How does a small protein hold on to a surface built mostly from β-strands, where greasy and aromatic side chains lie among polar and charged ones? It has to shield the first kind from water without leaving the second short of partners. The target here is the addiction module toxin RelE from Xanthomonadaceae, and the binder is a 75-residue minibinder.

Target sequence: MSATLPAFAAAEFSLGYDVDRFPARQLSMQKCHEAVARGASALGYSTRVDQDQKTLVLHVSAPRADGRSLISYCISAGDQTVFVIQAFDYSGPGNPDVDKVKQRVGAEVRKAAAAR

Starting binder: DDDDRLSIGPSAEIVDDKRVVVSTYAVYVGNGEIVSTDAELEFSLTPPLRETLSGALEEFEKQAEEIVRAFEELQ

Folding the sequences together gives this model.
Amino acid sequence: MSATLPAFAAAEFSLGYDVDRFPARQLSMQKCHEAVARGASALGYSTRVDQDQKTLVLHVSAPRADGRSLISYCISAGDQTVFVIQAFDYSGPGNPDVDKVKQRVGAEVRKAAAAR
Amino acid sequence: DDDDRLSIGPSAEIVDDKRVVVSTYAVYVGNGEIVSTDAELEFSLTPPLRETLSGALEEFEKQAEEIVRAFEELQ
């Protein structure tokens, strides 16, 4: 039946984001990668890394059949490291695990930057 | 330091009658560099998702715009 309500269908996705930038001396690309991985693994998510000369893209995936729930970027930008996360999860309204993983990843990244 | 820019550009499309692909990319411009990368997520196309895909794409695009604005505010 194609009469499904838009509000119910909008509940199929859970969306969120985080972004920050840090001096590269405080947050290296490797520290950024490790912090994202720690945040993800703390709640049972895993990461896969695609890396080139200046960027790391970290796919943060829940153990679901559809795969990834979040995309995180660590970008080397001169004397800074840029951190971005896009949370996109197709599992229903208010998926608390995605919000928790996003918040935990952001917290781990900021903690890593503050630790020297 | 403040001459750099970040662009995030999401999209989603029905690949076949059973799947949706959500694509996203990041482009950084600054420090004499252009750095870009992309990523894809695949989802099963359920009847509820089929009915609301355009609305979900709008929200994903709004998220991308919010990230760009937040990045600019960090300068």
């Amino acid at each position: 039946m194609s009469a499904t309500l838009p509000a119910f269908a909008a509940a199929e996705f859970s969306l969120g984001y985080d972004v920050d930038r840090f001096p590269a001396r405080q947050l290296s690309m490797q520290k950024c990668h490790e912090a994202v991985a720690r945040g993800a693994s703390a709640l049972g998510y895993s990461t896969r890394v695609d890396q080139d000369q200046k960027t790391l893209v970290l796919h943060v995936s829940a153990p679901r059949a559809d795969g990834r729930s979040l995309i995180s970027y660590c970008i080397s930008a001169g004397d800074q490291t840029v951190f971005v996360i896009q949370a996109f999860d197709y599992s229903g309204p208010g998926n608390p695990d995605v919000d928790k993983v996003k918040q935990r990843v952001g917290a781990e990244v900021r903690k890593a930057a503050a630790a020297r | 330091d403040d001459d750099d820019r970040l662009s995030i550009g999401p999209s989603a499309e029905i690949v076949d009658d059973k799947r949706v692909v959500v694509s996203t990319y990041a482009v950084y411009v600054g420090n004499g560099e252009i750095v870009s990368t992309d990523a894809e997520l695949e989802f099963s196309l359920t009847p509820p998702l089929r009915e609301t895909l355009s609305g979900a794409l709008e929200e994903f695009e709004k998220q991308a715009e919010e990230i760009v604005r937040a990045f600019e505010e960090l300068q």

Every structure and every verdict on binding below comes from computation, not from measurement. Each candidate is made from the current lead, at first the starting binder, and compared with it. Substitutions are always in the binder.

Q: What does Y28E, in the binder's second strand, do?

A: It is predicted to bind far more weakly. The tyrosine rests on target I75 and A77, whereas the glutamate candidate has no reliable placement on the target. A charged group is probably a poor replacement for a ring covering this nonpolar patch. Y28 stays.

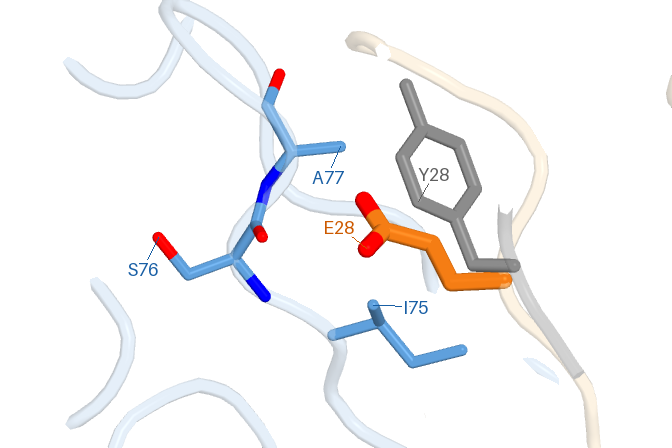
Y28E laid onto the earlier pose near target I75, S76 and A77, with the old side chain gray, the new one orange and target residues blue. Each close-up shows one of several predicted models, with close polar atoms joined by dashes; the discussion ignores those that don't recur across predictions.

Q: How does F60P, in the second helix, fare?

A: It ranks far worse. The phenylalanine lies against target L15 and F88, and with proline the binding arrangement becomes uncertain. Proline removes the ring and cannot donate a helical backbone hydrogen bond, so both packing and helix may suffer. The current lead is unchanged.

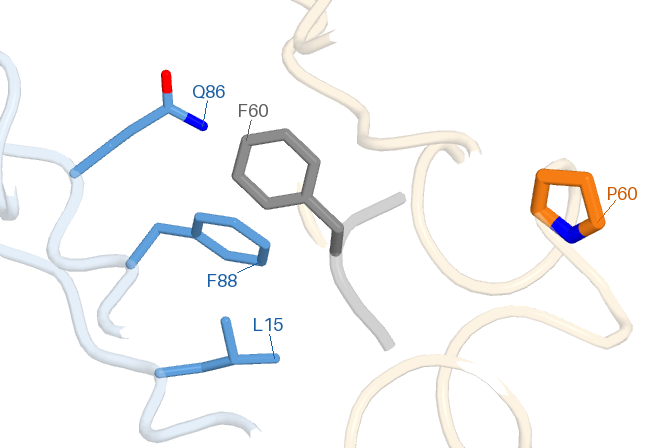
F60P laid onto the earlier pose, with target L15, Q86 and F88.

Q: What follows from Q63S, a turn further along that helix?

A: Predicted affinity decreases sharply. The glutamine hydrogen-bonds to target Q86 and the backbone of target G16, and leans on target Y17. Serine yields no dependable model of the complex. Although polar, it is probably too short to reach those partners, and Q63 is kept.

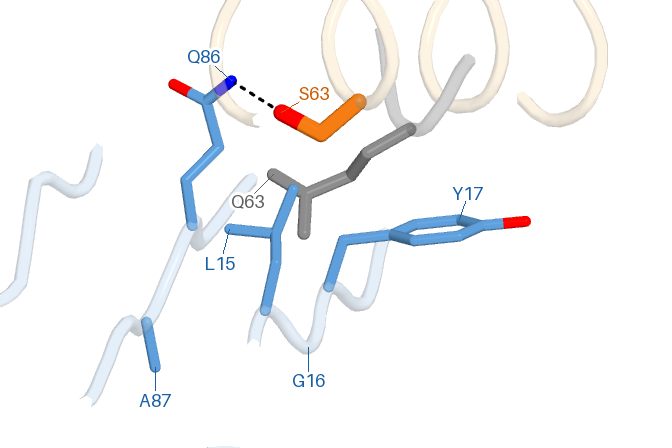
Q63S beside target G16, Y17 and Q86.

Q: Back at position 60, how does F60S compare?

A: It is expected to be a weaker binder and is set aside. Serine only grazes target L15 and no longer meets target F88. Binder Q63 also loses its packing with target Y17, and binder I67 with target V84. A loss without proline suggests that the large side chain itself matters.

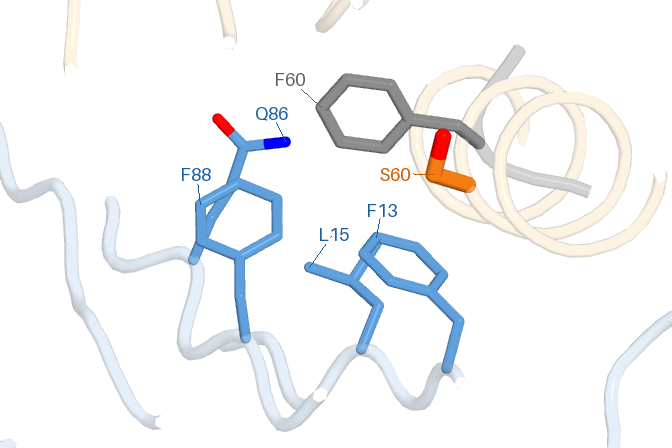
F60S among target F13, L15, Q86 and F88.

Q: What is the effect of F71M, near the end of the second helix?

A: It comes out behind in the prediction. The ring sits against target V19, R21 and V82, while the methionine candidate cannot be placed with confidence. Methionine is also hydrophobic, so the rigid, flat shape of phenylalanine may be what suits this spot. F71 remains.

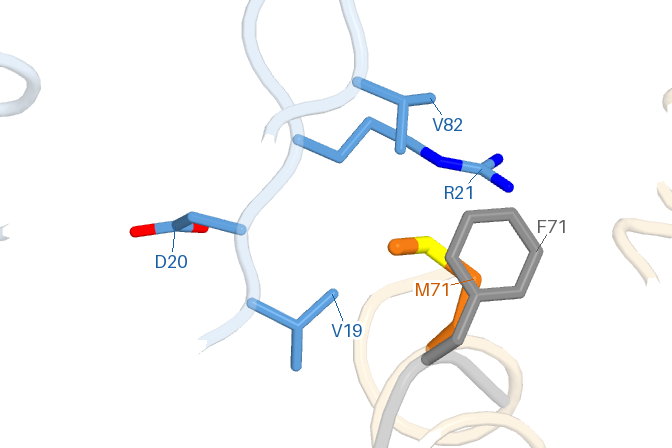
F71M near target V19, R21 and V82.

Q: How does A26L, in the second strand, rank?

A: It ranks better. Alanine touches target Y73, and leucine reaches target I75 as well, plausibly covering more nonpolar surface. Neighbouring contacts shift too: binder V35 trades target K54 for L56, and binder I8 meets target Q86. This candidate becomes the current lead.

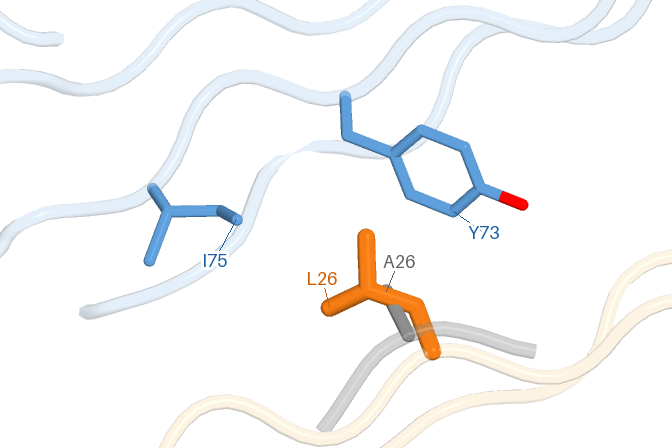
A26L with target Y73 and I75.

Q: What happens with P48S, in the first helix?

A: Predicted affinity is about the same. Proline just brushes target E12, and serine makes no lasting contact, so this position seems to contribute little directly. The substitution is not carried forward.

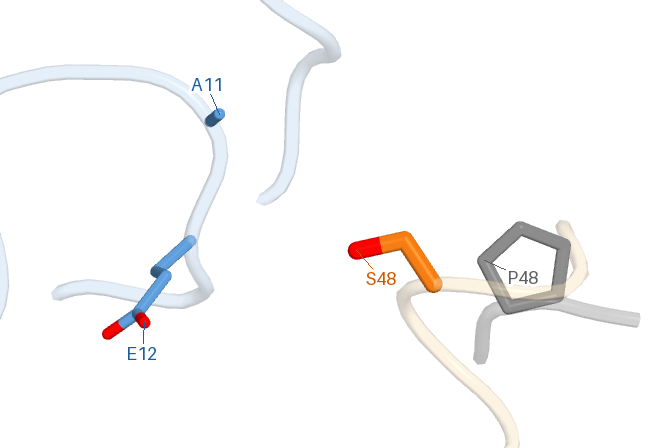
P48S near target A11 and E12.

Q: What do L26A in the second strand and Q63K in the second helix do together?

A: The pair is predicted to bind much more weakly and is dropped. In the current lead, L26 covers target Y73 and I75, while Q63 lies on target L15 and Y17 and bonds to the G16 backbone. The candidate has no trustworthy pose. The starting binder tolerates A26, which casts suspicion on the charged lysine, but the loss cannot be divided between the two substitutions.

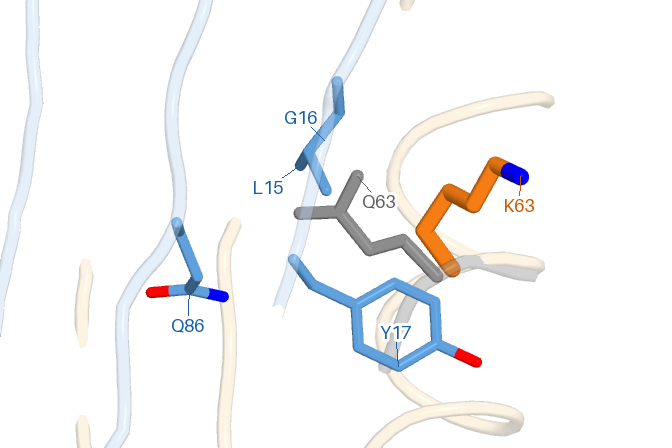
Q63K beside target L15, G16, Y17 and Q86.

Q: Where does F60E, in the second helix, place?

A: It ranks worse, so F60 stays. Phenylalanine now contacts target F13, L15 and F88. Glutamate keeps the latter two and adds a hydrogen bond to target Y90. That bond probably does not repay the loss of the ring and the cost of putting a charge among hydrophobic groups.

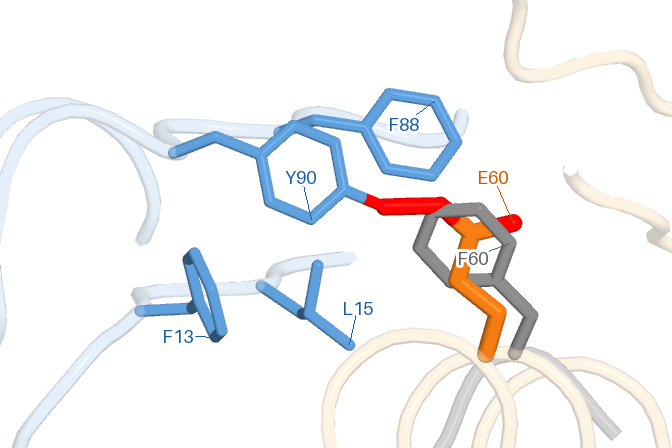
F60E among target F13, L15, F88 and Y90.

Q: What comes of V22F, in the second strand?

A: Predicted affinity increases. Valine has no consistent contact with the target, whereas phenylalanine reaches target F13. Bringing two aromatic side chains together likely extends the buried surface. V22F joins A26L in the current lead.

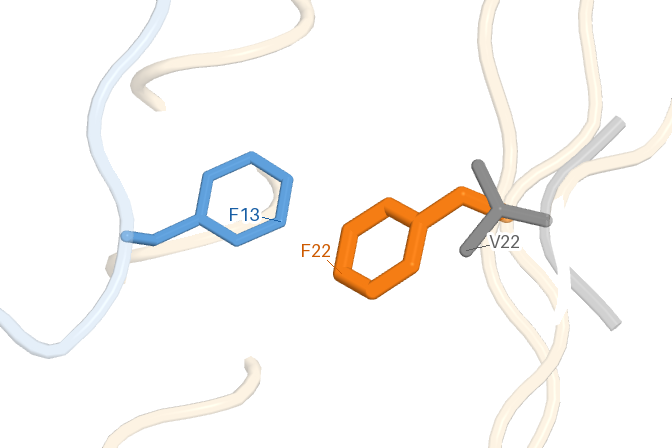
V22F with target F13.

Q: How does a candidate with D38S in the third strand and I67V in the second helix fare?

A: It comes out roughly level in the prediction. Binder position 38 only skims the target, at L58 before and V57 after. Binder I67 contacts target Y17, V84 and Q86, of which valine keeps just Y17. Changes elsewhere, including a salt bridge from binder E33 to target K54, may compensate. Neither substitution is retained.

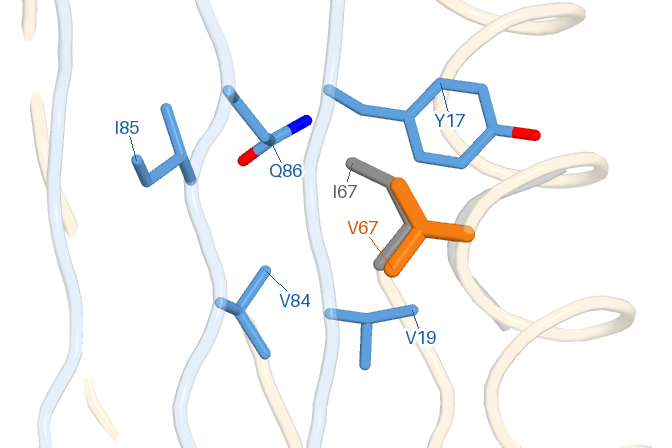
I67V near target Y17, V84 and Q86.

Q: What about L41M in the third strand together with F71V in the second helix?

A: This candidate is expected to be a weaker binder, and the current lead stands. Methionine keeps leucine's contacts with target S69, I71 and F88 and adds P63. Valine still touches target V19 and V82, but a backbone hydrogen bond replaces the packing against target R21. Losing the ring is a plausible cause, given F71M, although neither substitution is tested alone.

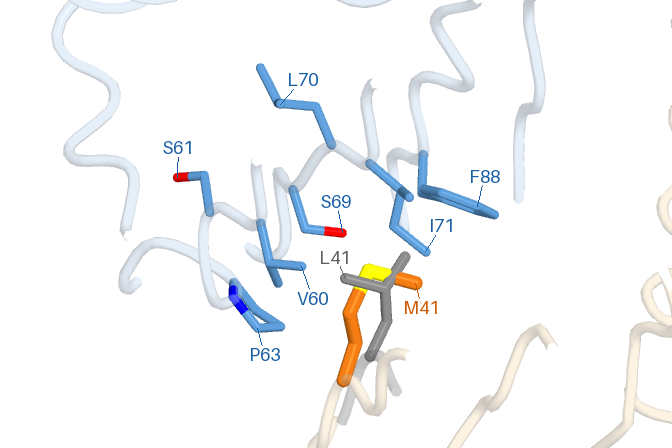
L41M among target P63, S69, I71 and F88.

Q: What results from F43Y in the third strand plus T52N in the loop between the helices?

A: The pair is predicted to bind more tightly, and both enter the current lead. Phenylalanine contacts target F88 and Y90. Tyrosine exchanges target F88 for P63 and hydrogen-bonds to target S69 and the G67 backbone, presumably through its added hydroxyl. Threonine scarcely reaches target A10, whereas asparagine hydrogen-bonds to target E12. Nearby, binder A56 gains a backbone hydrogen bond to target Y90, and binder F22 leaves target F13. Either substitution, or both, could account for the gain.

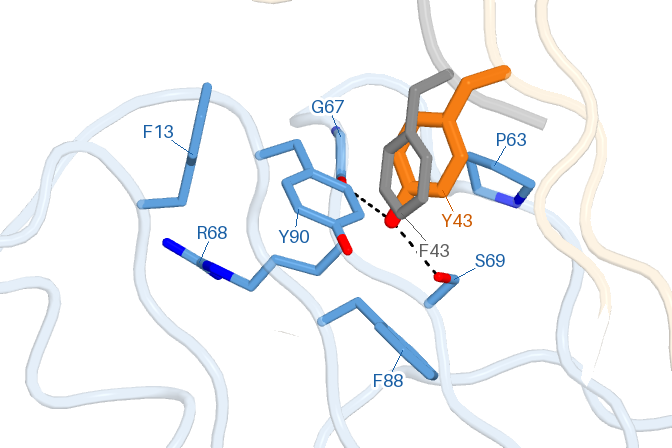
F43Y beside target P63, G67, S69, F88 and Y90.

Q: Returning to the second strand, what does F22G do?

A: Predicted affinity decreases steeply, so F22 is kept. The ring now rests on target Y90, and glycine offers no stable contact. The earlier valine also lacked a contact, so the size of the drop may partly reflect glycine's flexibility loosening the strand.

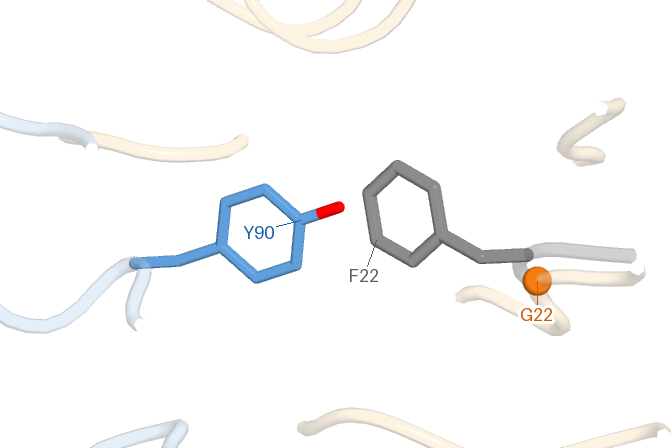
F22G with target Y90.

Q: How does Y43M, in the third strand, compare?

A: It comes out behind in the prediction and is not adopted. Methionine still touches target Y90, but loses the contact with target P63 and the hydrogen bonds to G67 and S69. This suggests that a ring with a polar tip suits the site, though it does not separate the ring's contribution from the hydroxyl's.

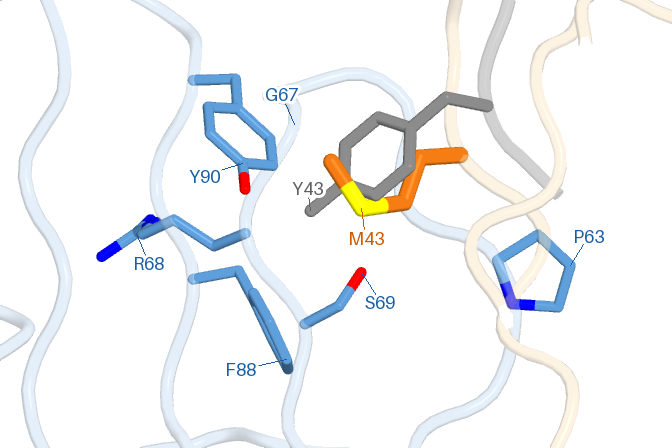
Y43M near target P63, G67, S69 and Y90.

Q: What is the effect of L49N in the first helix combined with Q63F in the second?

A: The candidate ranks far worse and is discarded. Leucine lies against target F13 and Y90, and asparagine holds on to neither. Phenylalanine occupies much the same place as the glutamine, by target L15, Y17 and Q86, but forfeits the hydrogen bonds to target Q86 and the backbones of G16 and A87. Lost hydrophobic contact at one site and lost polar pairing at the other may both contribute.

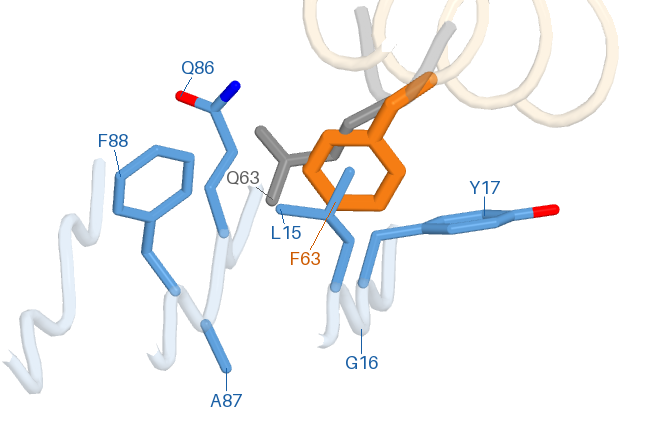
Q63F among target L15, G16, Y17, Q86 and A87.

The best design overall carries V22F, A26L, F43Y and T52N. It ranks far better than the starting binder, and its interface is predicted with confidence.

Final binder: DDDDRLSIGPSAEIVDDKRVVFSTYLVYVGNGEIVSTDAELEYSLTPPLRENLSGALEEFEKQAEEIVRAFEELQ

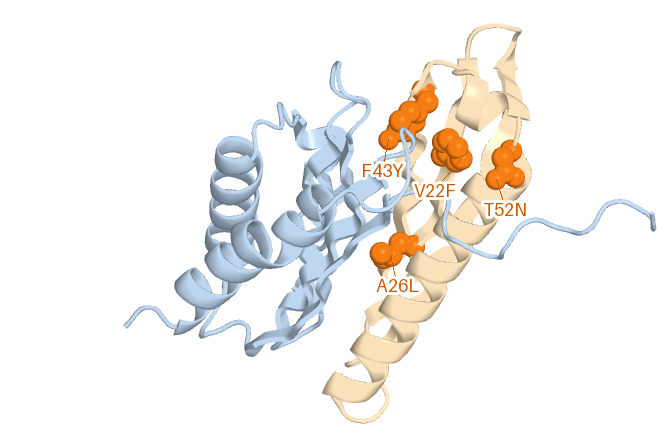
The whole final complex, with the target pale blue, the binder pale orange and the side chains that differ from the start as orange spheres.

For this target, the predictions favor broad hydrophobic cover with a few well-placed hydrogen bonds. On the binder's strands, they favor an aromatic ring at 22 near target F13 and Y90, leucine at 26 over target Y73, and tyrosine at 28 over target I75 and A77. They also favor tyrosine at 43, bonding to target G67 and S69, together with asparagine at 52 facing target E12. On the second helix, they prefer phenylalanine at 60 against target F88 and at 71 against target V19, R21 and V82. Between these sits glutamine 63, long and polar enough to bond to the target's backbone.

Binder positions 38, 48 and 67 appear more tolerant, on the little evidence available. The predictions argue against putting a charge on the nonpolar patches, trading interface rings for smaller or more flexible side chains, replacing glutamine 63, and placing proline in the second helix or glycine in the second strand.